# Fitting a helical minibinder to Cmr5

The target, the CRISPR type III-B protein Cmr5 from Thermosphaera aggregans, presents a mostly helical surface where aromatic and aliphatic side chains lie among charges of both signs. A binder must cover the oily patches without stranding those charges away from water or a partner. All structures and outcomes here are computed predictions, not measurements.

Target sequence: MKSLVDKYEETLSQAKIAAGYIGVDDNRVMVFLKGLDKLLEESVFLTLNPDKFSKKYLTSDLGRFVRAYYSYLKIIGIPYLIELLEELLKKLENSTCKDCVDKTRSLITSFNQLLGTLRSREELP

Starting binder, 89 residues: MSERERERERERLRERDERYEKLAEAYKKFLREKFKAAMKEIKEEWDEMSKEERKEAIEHLKEMAHMAGLDKKELRELKELVEELEKQL

This is the structural model for those sequences.
């Protein structure tokens, strides 16, 4: 089973590949974009349970793991994905795939909202 | 856009990608290291945990496995540990 970190790394790689198919095979671009719905859903589920990790665990190796994991999402996974989606959007705006444009904009909004939620939490992470 | 501007843009993006890739590799290594340490910590402290703490610890191990990117050997070790600890609840 792939971890969420592995899913983000795969997704980041596929975002770069999708950019090369703009105007060549827009269906492959849309398939990639629709796949991000699943990644977003899984990421949101993890952010809905902030109280799961009590303050007691902040000083243990369990707490260090949890902090490192949420730090990955806040610092790398989500911000990098948003940057790649913004680059994709710039290229898509010069293309004829309006559905790709609309979907990309929606995803950027959703991932930015998730990122804001993660950054506003005072609890572990 | 001039060719010089395009070249600077490609170099900037490559440098960004390299930065993110280095950070991601460091985080993955650290996550796996801390996961192993957490398993050891739970095993060492298990007898002194309440029933509720034991349930919480098992749930955290399962969640961490989804997050840590474990290889086949590590997943087998985790499965064996979880099964053993669940018998002791």
């Amino acid at each position: 089973m792939k971890s969420l970190v592995d899913k983000y790394e795969e997704t980041l790689s596929q975002a770069k590949i999708a950019a090369g198919y703009i105007g060549v095979d827009d269906n492959r671009v849309m398939v990639f974009l629709k796949g991000l719905d699943k990644l977003l859903e899984e990421s949101v589920f993890l952010t809905l349970n902030p109280d799961k990790f009590s303050k007691k665990y902040l000083t243990s190796d369990l707490g260090r793991f949890v902090r490192a994991y949420y730090s990955y999402l806040k610092i790398i996974g989500i911000p990098y994905l948003i940057e790649l989606l913004e680059e994709l959007l710039k290229k898509l705006e010069n293309s004829t795939c309006k559905d790709c444009v609309d979907k990309t904009r929606s995803l950027i909004t959703s991932f930015n909202q998730l990122l804001g939620t993660l950054r506003s939490r005072e609890e572990l992470p | 856009m001039s060719e010089r501007e395009r070249e600077r843009e490609r170099e900037r993006l490559r440098e960004r990608d390299e930065r993110y890739e280095k950070l991601a590799e460091a985080y993955k290594k650290f996550l796996r290291e801390k996961f192993k340490a957490a398993m050891k910590e739970i095993k060492e402290e298990w007898d002194e945990m309440s029933k509720e703490e034991r349930k919480e610890a098992i749930e955290h191990l399962k969640e961490m496995a989804h997050m840590a990117g474990l290889d086949k050997k590590e997943l087998r070790e985790l499965k064996e540990l979880v099964e053993e600890l669940e018998k002791q609840l």

The binder engages the site mainly through two helices. Each mutant is built on and compared with the baseline, the best design so far.

## Y20W and F30T

With Y20W and F30T, the complex is predicted to stay about as stable as before. In the first helix, W20 keeps tyrosine's hydrogen bond to target E83 and its contacts with I76 and Y80, adding I75. The smaller T30 lets go of target A68. Neither mutation is kept.

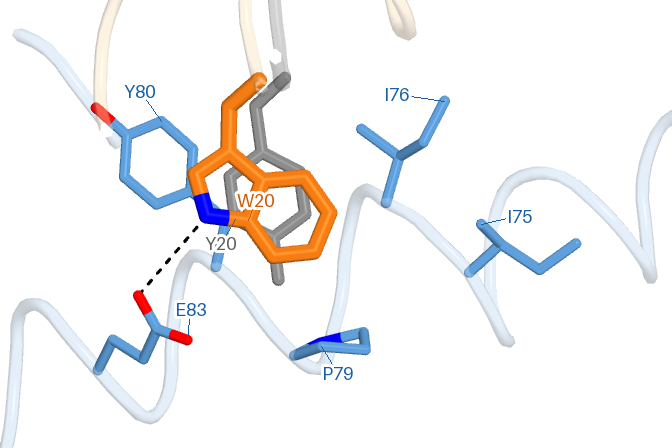
Y20W beside target I76, Y80 and E83, with the old side chain gray, the new one orange and target residues blue. Throughout, dashed lines are the polar contacts of just the one model drawn; some don't hold up in repeat predictions, and the text doesn't count them.

## L31T and A37D

What L31T and A37D do, basically, is leave predicted binding about where it was. Mid-helix, L31 rests against target F65, A68 and Y69, whereas T31 reaches only F65. D37 puts an acid beside target D61. Both look unfavorable, so the contacts do not explain the tolerance. The baseline stands.

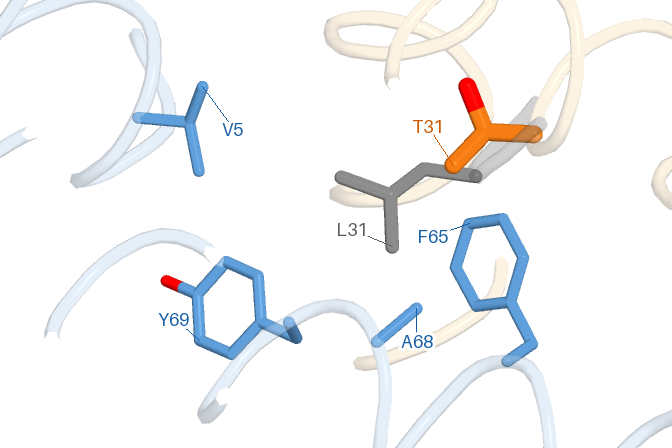
L31T with target F65, A68 and Y69.

## L31E and E41R

From what the model says, L31E and E41R likely diminish binding severely, and no reliable complex emerges. Arginine at 41 might suit target D61, but E31 would bring a charge into leucine's hydrophobic seat. That burial is the likelier problem, and the pair is dropped.

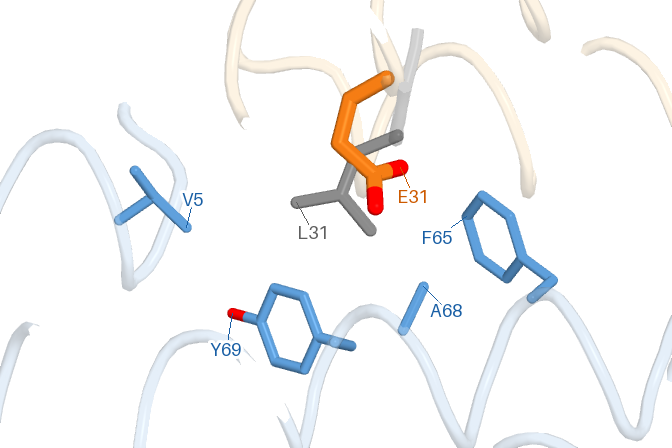
L31E with target F65, A68 and Y69.

## E45R and H66Y

According to the structural model, E45R and H66Y increase binding. R45 only grazes target T59. In the second helix, Y66 keeps histidine's contact with target M1 and gains a backbone-to-backbone hydrogen bond with L4, possibly steadying the target's N-terminus. Both mutations enter the baseline, with their separate contributions unknown.

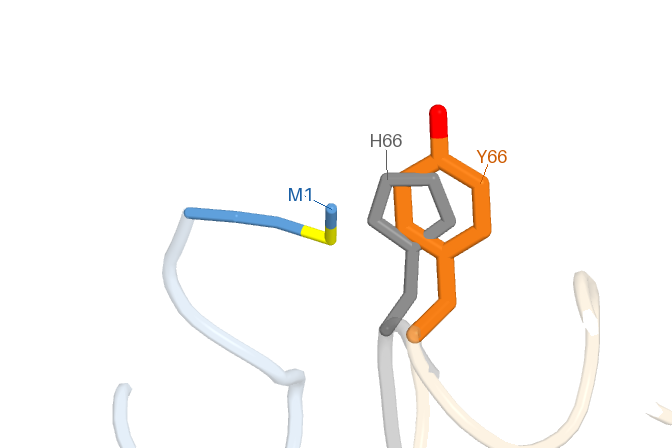
H66Y beside target M1.

## Y20M and A24K

Owing to Y20M and A24K, the modeled complex weakens drastically, with no dependable arrangement. Methionine cannot replace tyrosine's hydrogen bond to target E83, and lysine may crowd the spot where A24 meets target I76. Both are discarded.

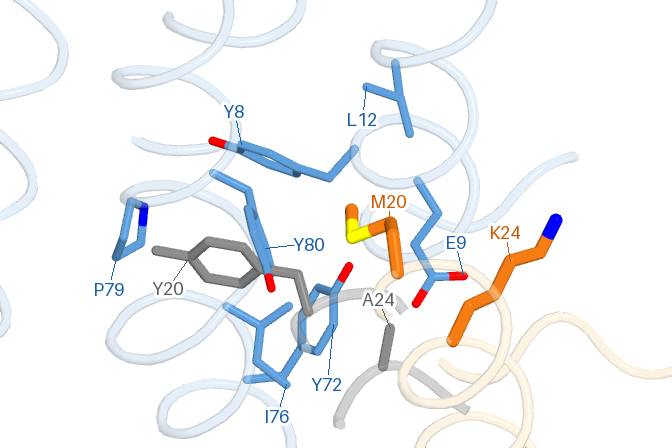
Y20M and A24K near target Y72, I76 and Y80.

## Y20H and E21M

Y20H and E21M reduce predicted binding. H20 still touches target I76 and Y80 but loses the hydrogen bond to E83, while M21 forfeits a salt bridge to target K16. Either polar loss could matter, and the baseline stays.

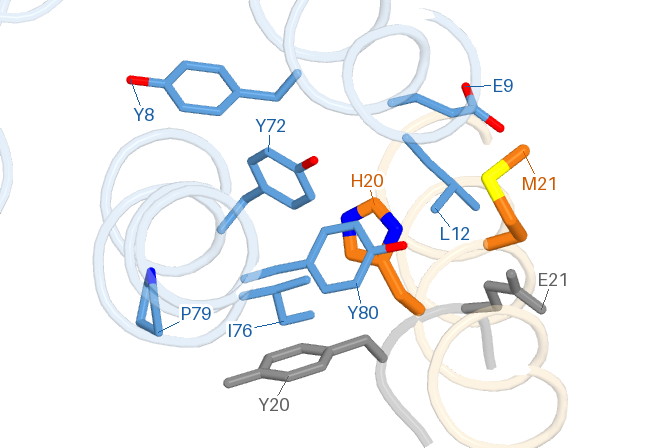
Y20H and E21M near target E9, I76 and Y80.

## R16L and K34E

The model suggests that R16L and K34E likely diminish binding. L16 trades salt bridges to target E83 and E87 for nonpolar contact with Y80 and E83. E34 pairs with target R64 instead of D61. The acidic patch may be poorly served by leucine. Neither is retained.

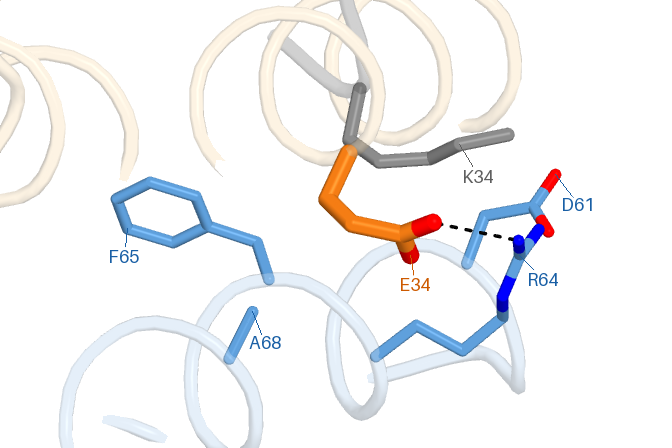
K34E among target D61, R64 and F65.

## A24P and F30I

According to the structural model, A24P and F30I sharply decrease binding, leaving no credible docking. Both residues previously touched the target, at I76 and A68 respectively. Proline lacks the amide hydrogen a helix needs, so P24 plausibly distorts the first helix. The mutant is set aside.

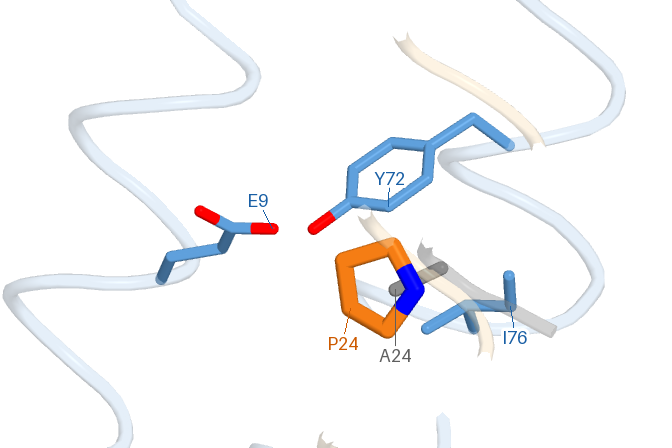
A24P near target E9, Y72 and I76.

## Y20F, K34Y and F35V

Owing to Y20F, K34Y and F35V, the predicted complex weakens. F20 stays against target I76 and Y80 but has no hydroxyl for E83. Y34 loses the salt bridge to target D61, and V35 touches F65. The result fits a role for hydrogen bonding at 20 without isolating it. None is kept.

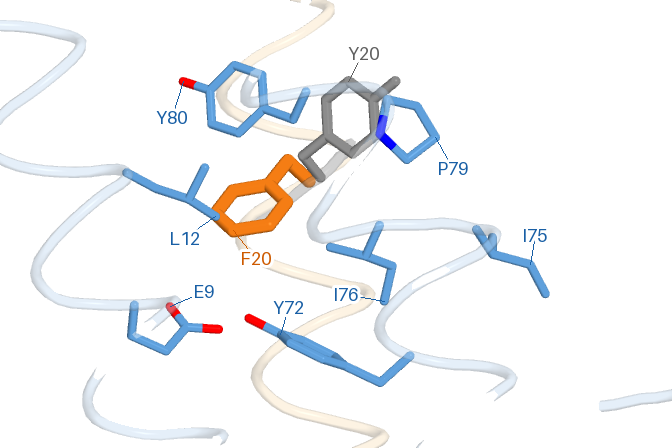
Y20F with target L12, I76 and Y80.

## L23F and A37K

What L23F and A37K do is lower the expected affinity. F23 meets target I76 just as leucine did, and K37 touches target D61 without forming a salt bridge. Binder K28 loses contact with target E9, but no clear cause stands out. The baseline holds.

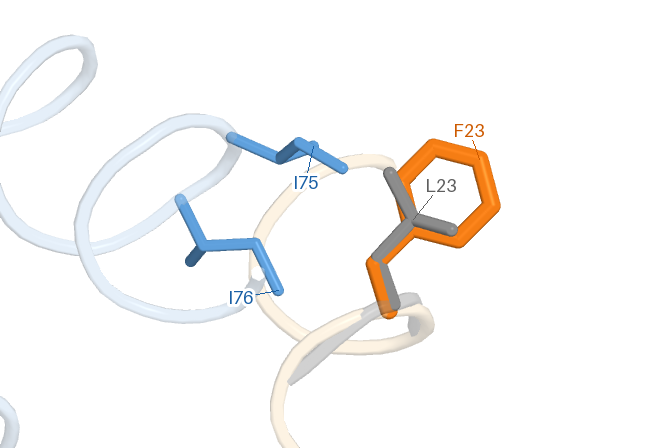
L23F beside target I75 and I76.

## H60S and G69P

From what the model says, H60S and G69P likely enhance binding greatly. In the second helix, H60 only skims target K52, L58 and L62, while the smaller S60 settles against L62. In the following loop, P69 contacts target V5, where glycine merely brushed S3 and D6. A closer fit and a stiffer loop may both help. This becomes the baseline.

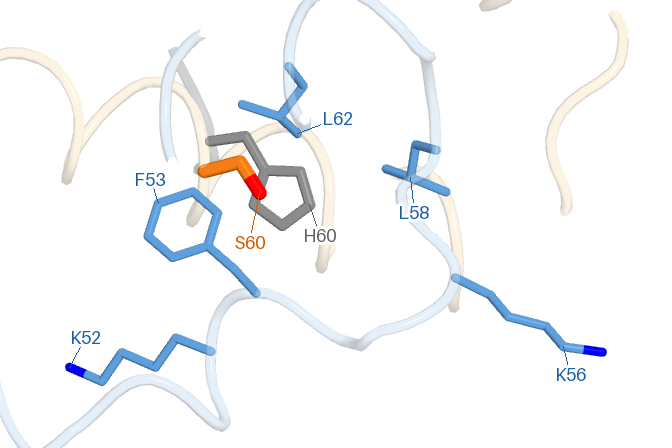
H60S near target K52, F53 and L62.

## R16A, K34P and A57R

The structural model has R16A, K34P and A57R decreasing binding steeply, with no trustworthy complex. A16 cannot bridge to target E83 and E87, and P34 removes the charge facing D61 while threatening the helix. Binder A57 had no stable contact to lose. All are rejected.

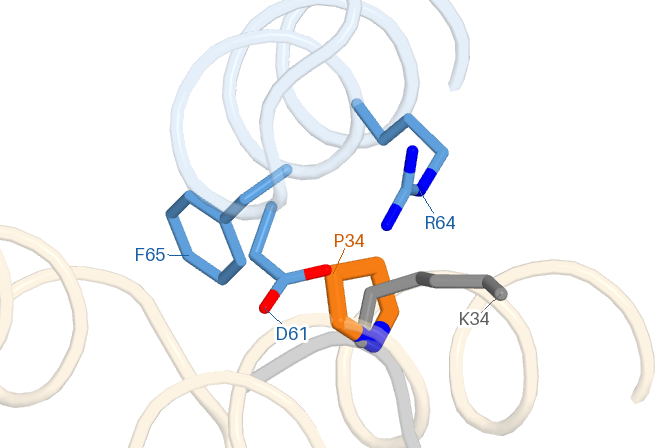
K34P with target D61, R64 and F65.

## R16H and M64L

Owing to R16H and M64L, the modeled complex weakens greatly. L64 extends methionine's contact with target F65 to F53, L62 and V66. However, H16 offers only a hydrogen bond to target E83 in place of arginine's salt bridges, and binder L13 and D17 lose target E87 and Y80. Loosening at this end may outweigh the added packing, and the pair is dropped.

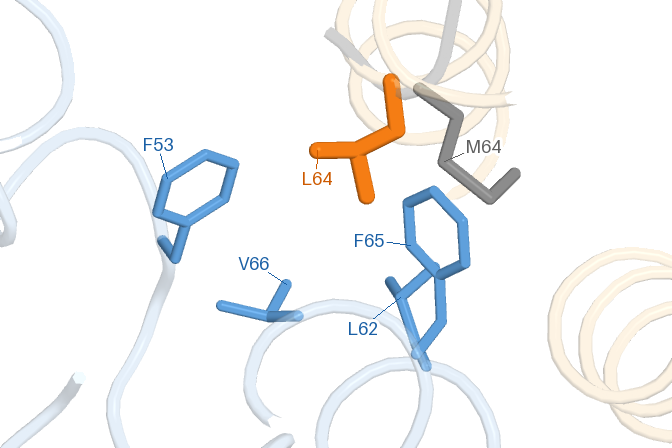
M64L among target F53, L62, F65 and V66.

## F30A, L31I and A38N

F30A, L31I and A38N cut predicted binding substantially. A30 leaves target A68, I31 retains only F65, and N38 gives up L62. Binder K34 and E41 also lose their bonds to target D61. Since T30 and T31 were tolerated in other mutants, disruption around position 38 is a reasonable suspect. The baseline is unchanged.

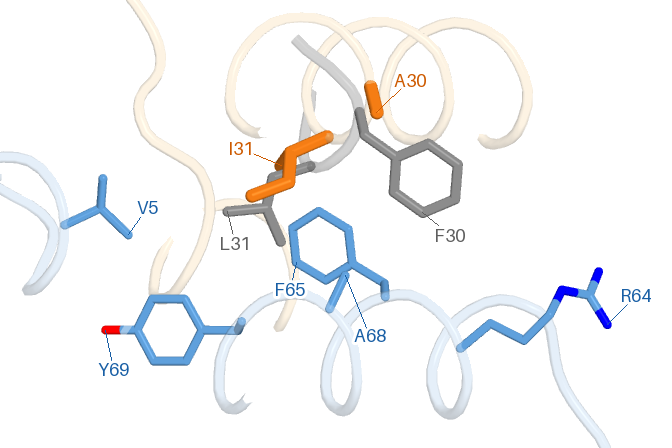
L31I and F30A near target F65, A68 and Y69.

## E63M and M67I

The model indicates that E63M and M67I likely have little effect on binding. In the second helix, M63 loses the salt bridge to target K52 but reaches L46. I67 keeps target F53, F65 and Y69, adding L46 and backbone hydrogen bonds with S3 and V5. Gains and losses may cancel, and neither is adopted.

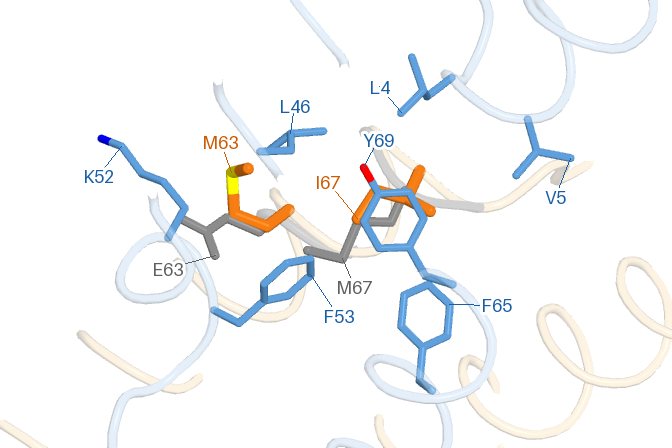
M67I and E63M near target L46, K52, F53 and F65.

## K34Y, A38V and E56Q

According to the structural model, K34Y, A38V and E56Q increase binding. Y34 surrenders the salt bridge to target D61 and lies against R64, F65 and A68. V38 keeps target L62 and adds D61, while Q56 hydrogen-bonds to the backbone of target K52. K34Y also appeared in a weaker mutant, so its partners or background evidently matter. All three join the baseline.

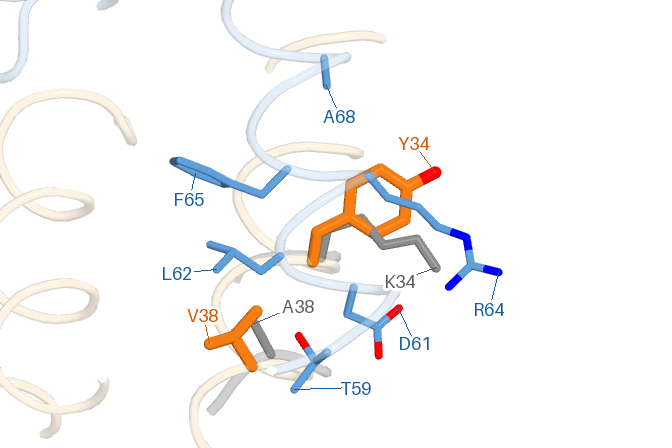
K34Y and A38V along target D61, L62, R64, F65 and A68.

## L31V and Y66F

Owing to L31V and Y66F, the predicted complex weakens markedly. V31 keeps only target F65. F66 still touches target M1 and L46, but the backbone hydrogen bond to L4 disappears. T31 shed the same contacts as V31 without evident cost, so the lost bond may contribute. Neither is kept.

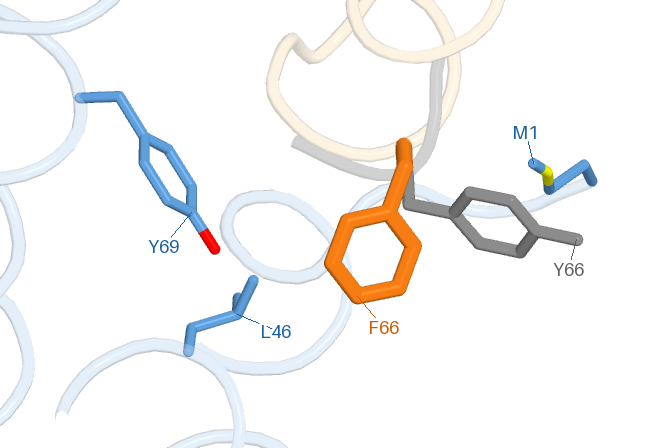
Y66F near target M1, L46 and Y69.

## What the predictions favor

The best design carries K34Y, A38V, E45R, E56Q, H60S, Y66 from H66Y, and G69P. It is predicted to bind far better than the start, through a confidently modeled interface.

Final sequence: MSERERERERERLRERDERYEKLAEAYKKFLREYFKAVMKEIKERWDEMSKEERKQAIESLKEMAYMAPLDKKELRELKELVEELEKQL

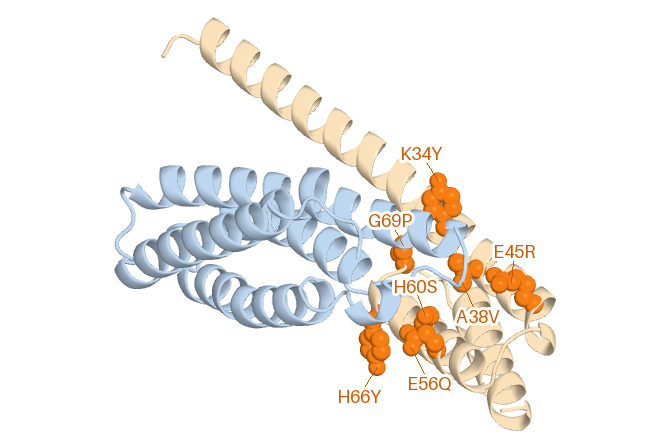
The final complex, with the target pale blue, the binder pale orange and side chains that differ from the start as orange spheres.

Because mutations came in groups, individual preferences remain inferences. At the target's acidic E83 and E87, the predictions favor binder R16 and a large aromatic hydrogen-bond donor at 20, tyrosine or tryptophan. Beside target I76, they favor keeping L23, Y27 and a small A24.

The hydrophobic center around target F53, L62, F65 and Y69 suits binder L31, V38, M64 and M67, with Y34 alongside and a small serine at 60. Glutamine at 56 supplies a bond to the target backbone, while Y66 and the loop proline at 69 suit the target's N-terminus.

The predictions argue against prolines within the first helix, charge at 31, bulk at 24, and losing the polar links from 16 and 20. Extra nonpolar contact alone does not reliably improve predicted binding.